The target is a cupin fold metalloprotein of the WbuC family, from Gammaproteobacteria.

Target sequence: MRPHRHPHTFELLLPLRGRFVVLNFDDRGTVTHRAILGETCTVLEMAAGTWHAVLSLDTGGIIFEVKHGGYQPVAADDYAHWAPAEGEPGTTELMAWYAQAQVGDSTFCRLRR

Starting nanobody, numbered straight along the chain rather than by an antibody scheme: QVQLQESGGGLVQAGGSLRLSCAASGRTSSIDLMGWFRKAPGKEREFVAAIDLEEDTIYYADSVKGRFAFSRDNAKNTVYLQMNSLKPEDTAVYYCVAASLHRTPSGTYFTVNYWGQGTQVTVSS

Nobody has measured binding here: the structures and the outcomes below are all computed predictions.

The first step made two edits in CDR3, S100->D + Y109->N. In the starting design, S100 had no lasting contact with the target, while Y109 lay against the target's V54, I63 and E65. With both edits in, the binder's engagement with the target was predicted to be impaired, so neither was kept. The model did not settle on a placement for D100 or N109, so there are no new contacts to read. My guess is that asparagine, smaller and more polar, could not replace the broad aromatic surface of Y109. D100 also added a negative charge, and the step can't separate the two effects.

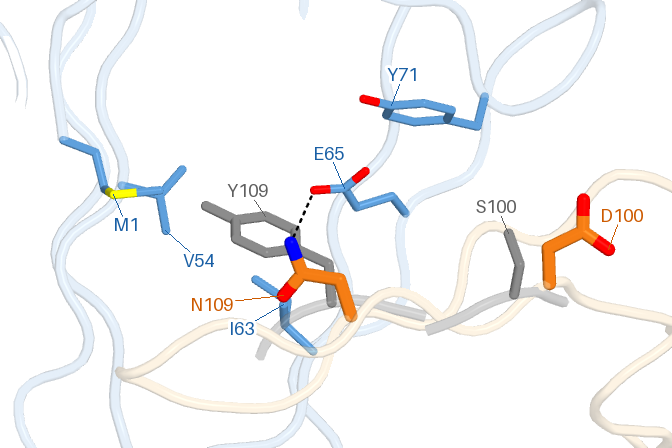
S100->D and Y109->N in close-up, old side chains gray, new ones orange, and the target's M1, V54, I63, E65 and Y71 blue. In every panel, a dashed line is a polar contact in that particular model; the text follows the consensus of the predictions, so the two can differ.

The next step was a single CDR3 edit, F110->S. F110 did two jobs in the best design so far: its ring sat against the target's I62 and F64, and its backbone paired by hydrogen bonds with the backbones of I63 and E65. Under this edit, the predicted affinity moved downward, and F110 stayed. The model gave no reliable position for S110, so it can't be said which of the old contacts survived. The likely reason is size and polarity: serine is small and polar, and it has little to offer a greasy patch like I62 and F64.

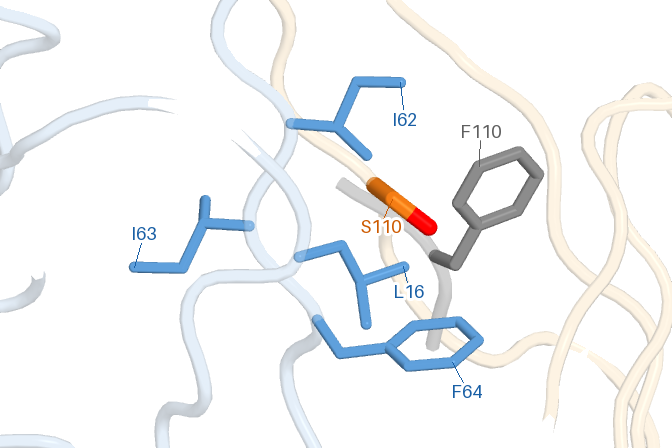
F110->S in close-up, with the target's L16, I62, I63 and F64.

Then came H102->W + T111->R, both in CDR3. H102 rested on the target's Y71. T111 made a hydrogen bond to the target's E65 and also touched G70 and Y71. I'd file this double mutant as affinity-reducing by prediction, and strongly so; the best design so far was unchanged. Neither W102 nor R111 was placed with any confidence. Both new side chains are much larger than the ones they replaced, so crowding around Y71 is a fair inference, but the step doesn't show which edit did more of the damage.

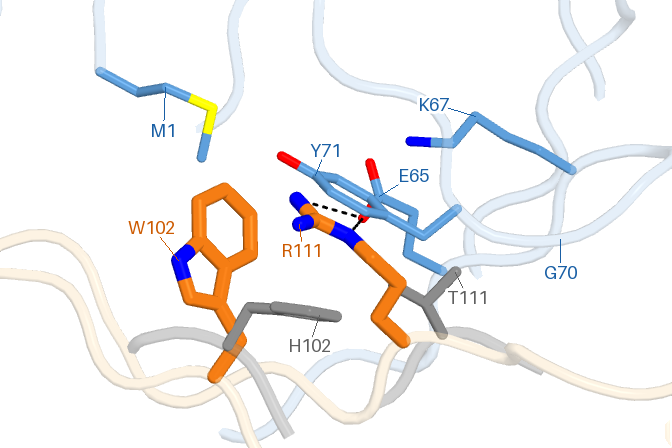
H102->W and T111->R in close-up, with the target's M1, E65, K67, G70 and Y71.

The following step was G107->V, again in CDR3. G107 had no side chain to offer and only grazed the target's S56. With valine there, the binder's engagement with the target was predicted to be enhanced, so V107 was carried forward. The new side chain reached F20, V54, L55 and I63 on the target. Elsewhere, the binder's E44 picked up a contact with V43, while F47 lost L14 and V112 lost F64. The likely gain is simple: a compact greasy side chain now met a mostly greasy patch that glycine had left unused.

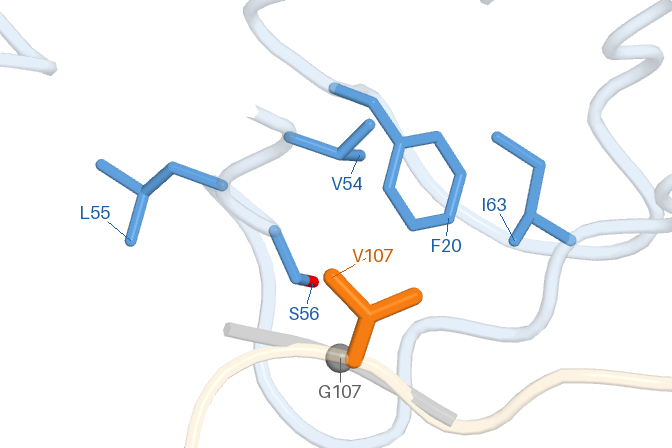
G107->V in close-up, with the target's F20, V54, L55, S56 and I63.

Next was T111->S in CDR3. T111 hydrogen-bonded to the target's E65 and lay against E65, G70 and Y71. Under this edit, the predicted affinity moved upward, and S111 was carried forward with V107. Serine kept the hydrogen bond to E65 but gave up the other contacts. Around it, Y59 gained R17, P105 regained M95, and S106 regained a hydrogen bond to the backbone of V54, while V107 lost L55 and I63 and T108 lost I62. That is a mixed ledger, and it doesn't really explain the gain. What can be said is that a smaller side chain with the same hydroxyl group was enough here.

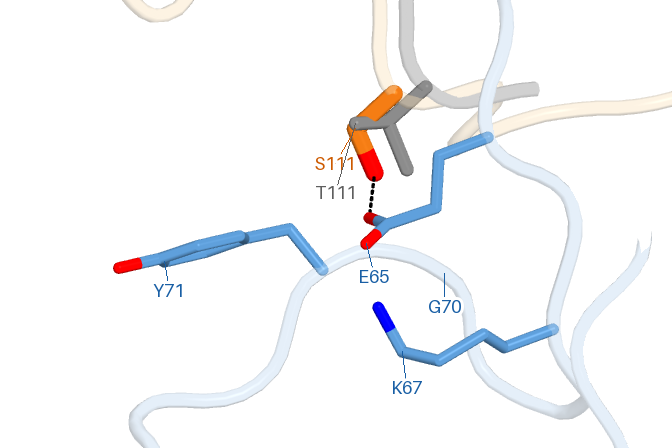
T111->S in close-up, with the target's E65, K67, G70 and Y71.

The step after that was T108->F, in the middle of CDR3. In the best design so far, T108 contributed a backbone-to-backbone hydrogen bond with the target's I63, and its side chain had no listed contact. The mutant classed as affinity-reducing in the prediction, so T108 stayed. F108 kept the backbone bond, and V107 regained its contact with I63, yet the new ring made no listed contact of its own. A likely reading is that a large greasy side chain was a burden where it found nothing on the target to rest against.

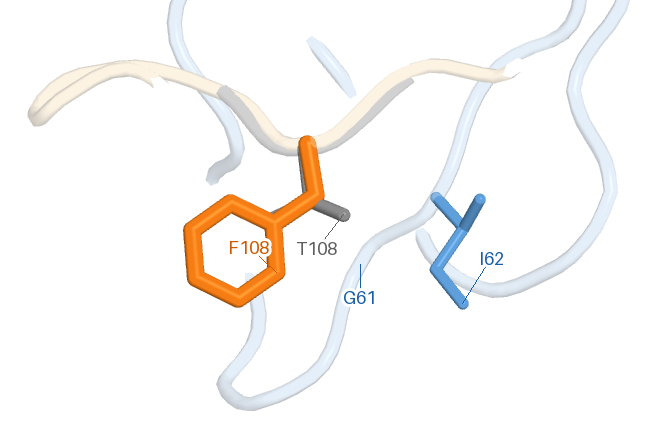
T108->F in close-up, with the target's G61 and I62.

Then a pair, Y59->I in CDR2 and S111->I in CDR3. Y59 lay across the target's L16 and R17, and S111 held its hydrogen bond to E65. If the binder took on both edits, its engagement with the target was predicted to be badly impaired, and both were dropped. The model was unsure where either isoleucine went. Isoleucine has no group that can hydrogen-bond from its side chain, so losing the link to E65 is a plausible part of the story, but the pair leaves the blame shared.

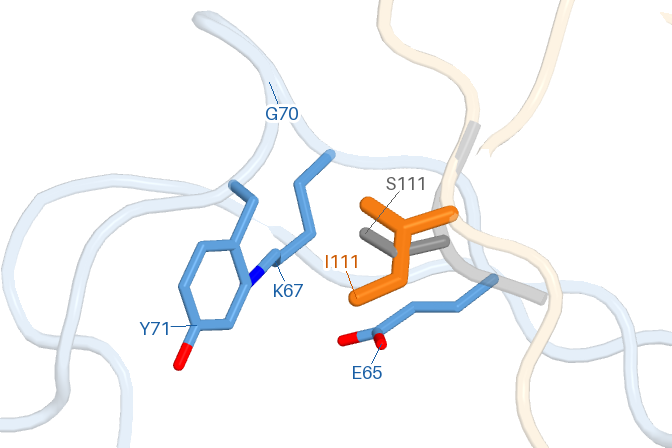
S111->I in close-up, with the target's E65, K67, G70 and Y71.

The next step, V107->G, put the original glycine back in CDR3. V107 was touching the target's F20 and V54 at this point. Under this edit, the predicted affinity moved a long way downward, so V107 stayed. G107 again did little more than brush S56. Y59 lost R17, E44 lost V43 and F37 traded L14 for V66, while T108 regained I62. The likely cause is the lost greasy contact with F20 and V54. With the swap now modelled in both directions, the two results agree that valine is favored over glycine here.

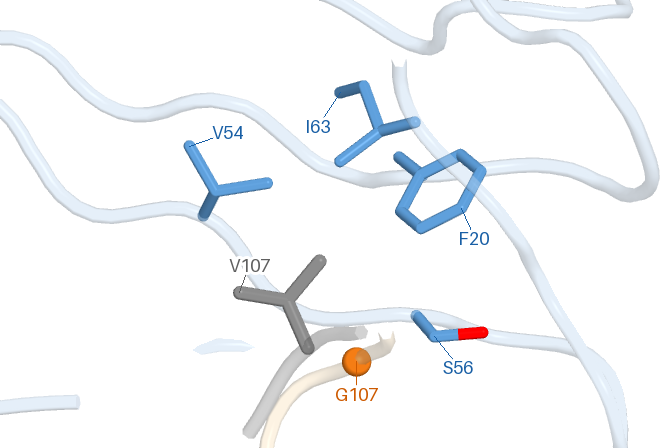
V107->G in close-up, with the target's F20, V54, S56 and I63.

Next came T104->G + V112->E, both in CDR3. T104 touched the target's M1 and E86. V112 shared backbone hydrogen bonds with E65 and set its side chain on V66. The double mutant was predicted to be affinity-reducing by a wide margin, and neither edit was kept. G104 held no lasting contact, and E112 lost both the backbone pairing and V66, only skimming K67 and Y71. An acidic side chain replacing a greasy one beside the target's own E65 probably hurt, though the loss of T104 was part of the same result.

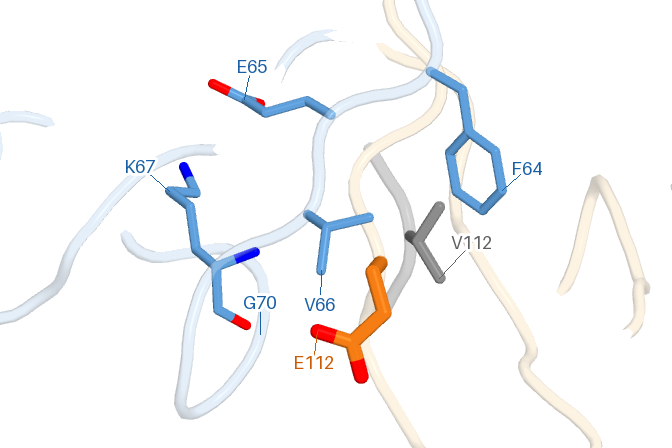
V112->E in close-up, with the target's F64, E65, V66, K67 and G70.

The following step was Y59->R in CDR2 with P105->G in CDR3. Y59 covered the target's L16 and R17, and P105 sat against E86 and M95. With both edits, the binder's engagement with the target was predicted to be severely impaired, so the best design so far stood. R59 still reached L16 but now sat near R17 with the same positive charge, and G105 hardly met E86. S106 also lost its hydrogen bonds with V54 and S56 and its contact with L55. Repulsion between R59 and R17 is one likely contributor, but the G105 edit can't be excused.

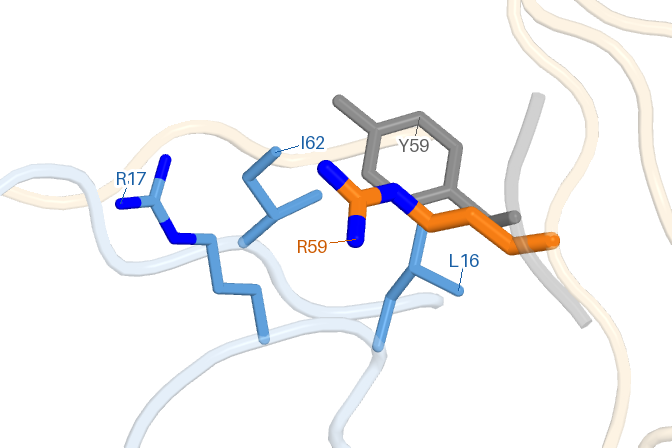
Y59->R in close-up, with the target's L16, R17 and I62.

Then S106->T in CDR3, a small change at a busy position. The side chain of S106 hydrogen-bonded to the backbones of the target's M1 and V54, its backbone paired with that of S56, and it also lay against M1, L55 and M95. Under this edit, the predicted affinity moved downward, and S106 stayed. T106 kept V54, L55 and M95 but lost M1 and the pairing with S56. Threonine has the same hydroxyl group plus a little extra bulk, so the likely problem is that the bulk didn't fit this close contact.

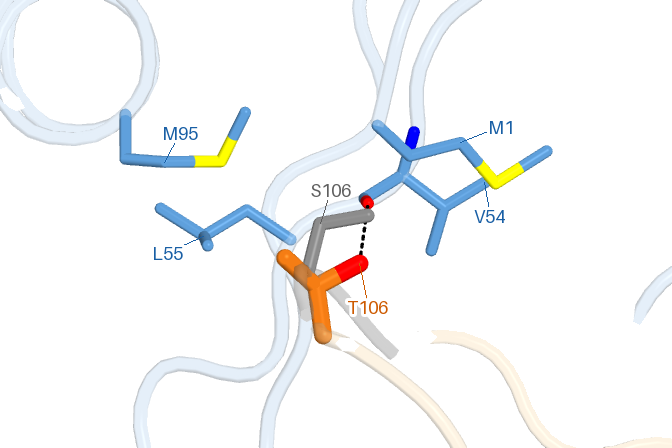
S106->T in close-up, with the target's M1, V54, L55 and M95.

The next step returned to CDR2 with Y59->L. Y59 was still on the target's L16 and R17. The mutant came out as roughly affinity-neutral in the prediction; with no clear gain, Y59 was retained. L59 kept L16 and let go of R17. Leucine is greasy enough to suit L16, which probably explains why so little changed, and the contact with R17 looks dispensable on this evidence.

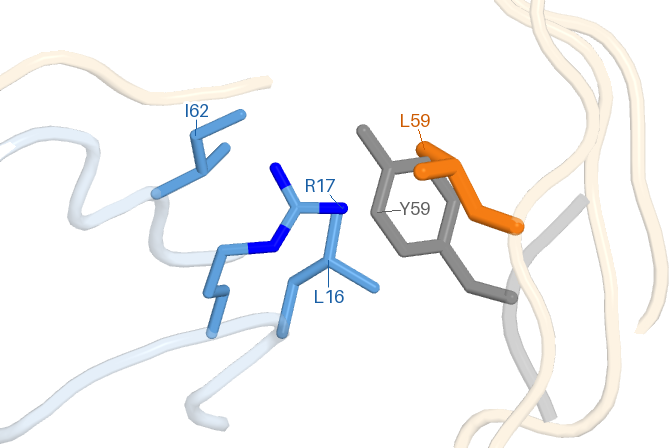
Y59->L in close-up, with the target's L16, R17 and I62.

After that came V107->W + S111->E, both in CDR3. V107 touched the target's F20 and V54, and S111 hydrogen-bonded to E65. With the pair in place, the binder's engagement with the target was predicted to be heavily impaired, and both edits were discarded. W107 made plenty of contacts, with F20, S56, G61 and I63, and E111 formed a salt bridge with K67. But E111 also put a negative charge close to E65, and Y59, H102 and T104 lost R17, Y71 and M1 in turn. The repulsion at E65 is a likely cost, though W107's bulk may have contributed too. More contacts did not mean a better predicted binder.

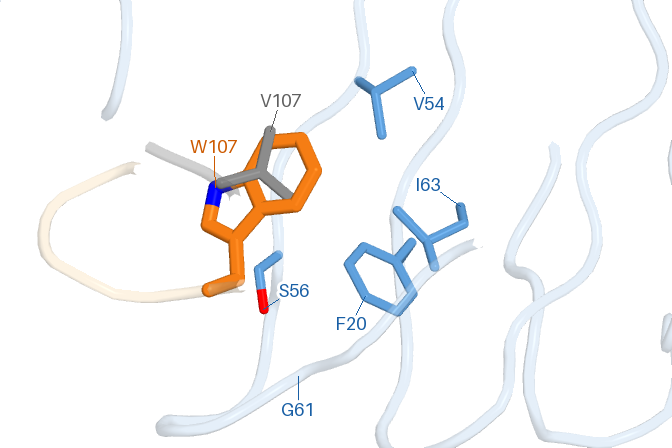
V107->W in close-up, with the old binder laid onto the new pose and the target's F20, V54, S56, G61 and I63.

The next step was F110->L in CDR3. F110 now lay against the target's L16, I62 and F64, with its backbone paired to I63 and E65. Under this edit, the predicted affinity hardly moved, and F110 remained. L110 kept I62, F64 and both backbone partners, losing only L16; Y59 lost R17 as well. Leucine is still a sizeable greasy side chain, which is probably why it could stand in for phenylalanine.

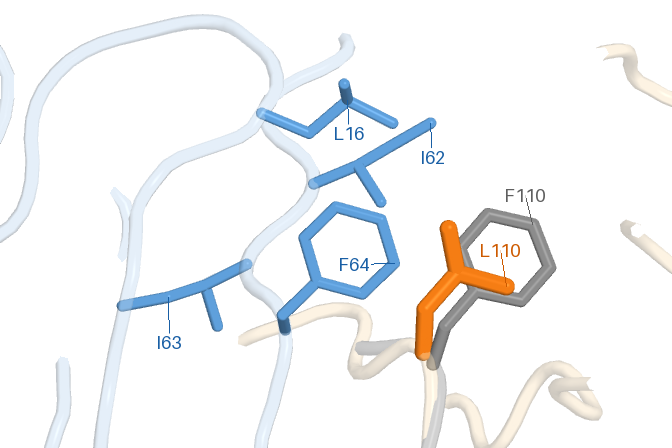
F110->L in close-up, with the target's L16, I62, I63 and F64.

Then H102->L in CDR3. H102 had one partner on the target, Y71. The mutant was classed as affinity-reducing by prediction, so H102 stayed. L102 had no lasting contact with the target at all. Losing the contact with Y71 is the simplest explanation; leucine has neither the ring nor the polarity of histidine.

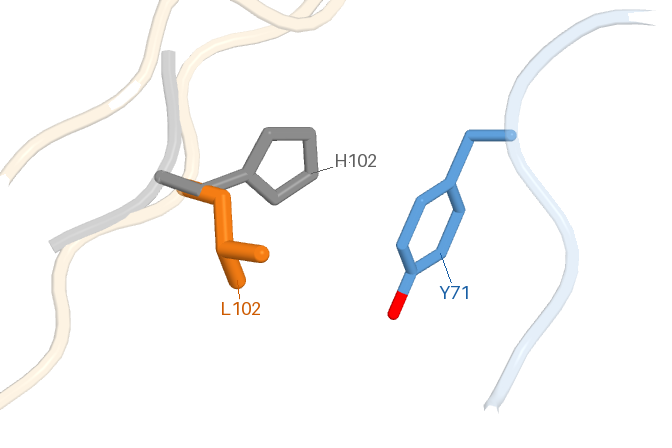
H102->L in close-up, with the target's Y71.

The step after that was T108->A + Y109->D, neighbors in CDR3. T108 supplied its backbone hydrogen bond with the target's I63, and Y109 lay on I63 and E65. With both edits, the binder's engagement with the target was predicted to be strongly impaired, and neither was adopted. The model couldn't place either new residue with confidence. Swapping a large aromatic for a negative charge next to the target's E65 probably did harm, but A108 can't be cleared from this result alone.

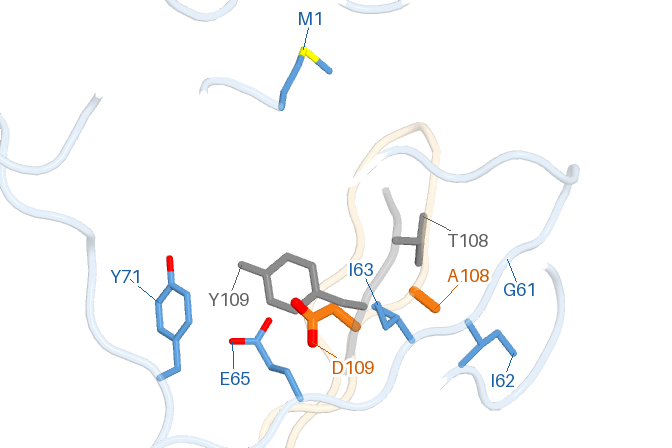
T108->A and Y109->D in close-up, with the target's M1, G61, I62, I63, E65 and Y71.

Next, L33->N in CDR1 and N113->K in CDR3. L33 sat on the target's F64, and the side chain of N113 hydrogen-bonded to the backbone of Y71. Under these edits, the predicted affinity dropped sharply, so both original residues stayed. N33 made only glancing contact with F64, and K113 found no stable partner. Polar asparagine is a poor match for greasy F64, which likely cost something, as may the lost bond to Y71; the step doesn't apportion the two.

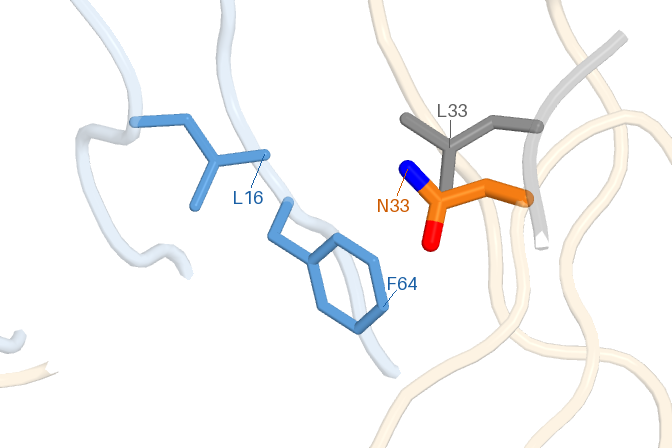
L33->N in close-up, with the target's L16 and F64.

The following step was P105->V + F110->Y, both in CDR3. P105 touched the target's E86 and M95. F110 covered L16, I62 and F64 and paired through its backbone with I63 and E65. The double mutant was classed as affinity-enhancing in the prediction, and both edits were carried forward. V105 stayed on E86 and added a hydrogen bond to it from its own backbone, though it lost M95. Y110 kept every contact F110 had. The new bond at 105 is the visible change and may have helped, but the edits arrived together, so neither gets the credit.

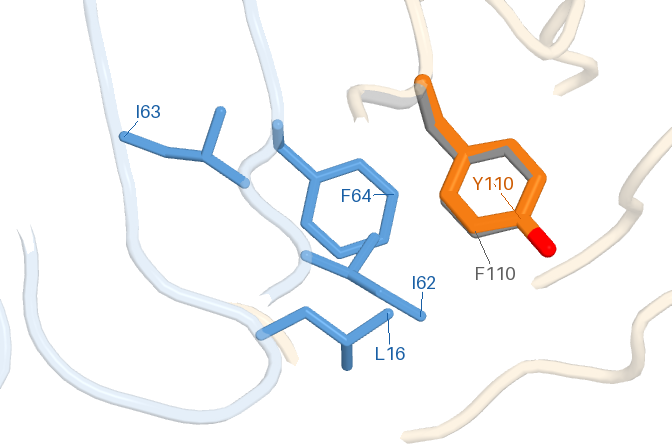
F110->Y in close-up, with the target's L16, I62, I63 and F64.

The last step was Y109->F in CDR3. Y109 lay on the target's I63 and E65. With phenylalanine there, the binder's engagement with the target was predicted to be impaired, so Y109 stayed. F109 actually touched more of the target, adding M1 and V54, but S106 lost its hydrogen bonds to the backbones of M1 and V54 and its contact with L55. The only thing removed was a hydroxyl group, so its polarity probably mattered, perhaps indirectly, since Y109 had no listed hydrogen bond of its own here.

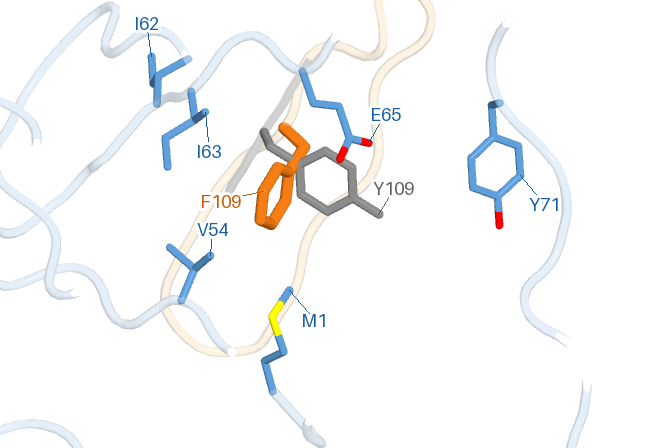
Y109->F in close-up, with the target's M1, V54, I62, I63, E65 and Y71.

That leaves the design from the P105->V + F110->Y step as the overall best. It differs from the start by P105->V, G107->V, F110->Y and T111->S, and its predicted binding is far better than the starting design's.

Final sequence: QVQLQESGGGLVQAGGSLRLSCAASGRTSSIDLMGWFRKAPGKEREFVAAIDLEEDTIYYADSVKGRFAFSRDNAKNTVYLQMNSLKPEDTAVYYCVAASLHRTVSVTYYSVNYWGQGTQVTVSS

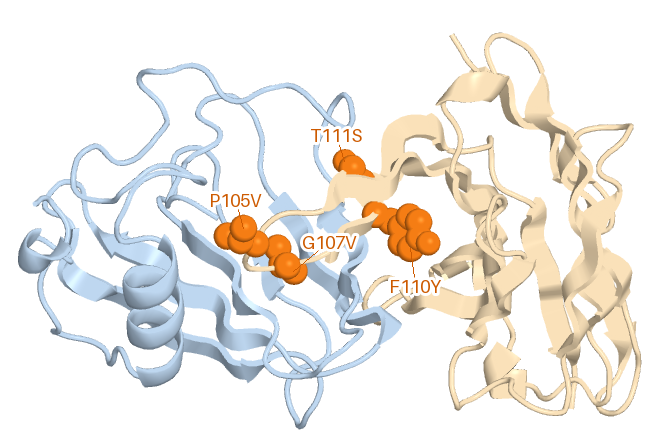
The whole final complex, target pale blue and binder pale orange, with the side chains that differ from the start as orange spheres.

So what does this target want from a binder? The predictions favor a CDR3 that runs along the target's I63 and E65 and pairs with them backbone to backbone, through T108, Y110 and V112. Around that, they favor greasy side chains over L16, I62, F64 and V66. Position 110 wants a large one: leucine roughly matched phenylalanine, tyrosine came in with an improvement, and serine lost out. L33 and the unedited framework residues F37, F47 and W115 serve the same greasy surface, and the one edit at 33, to asparagine, failed alongside another. Position 59 accepted leucine as well as tyrosine, while arginine and isoleucine were only seen in losing pairs.

Position 107 wants valine, a compact greasy side chain for F20 and V54; glycine was clearly worse, and tryptophan failed in company with S111->E. Positions 106 and 111 both favor serine, the first reaching the backbones of M1 and V54, the second bonding to E65. Y109 is worth keeping whole, since even losing its hydroxyl was predicted to cost affinity. H102 is best left on Y71, N113 probably on that residue's backbone, and valine at 105 looks good next to E86, though it was never tested alone.

As for what to avoid, be wary of new negative charge near E65. Acids at 109, 111 and 112 all landed in losing designs, always with a second edit, so that's a strong suspicion rather than a proven rule. Be wary of bulk at 106 and 108 too. And don't judge an edit by how much it touches: W107 and F109 both gained contacts in designs that were predicted to bind less well.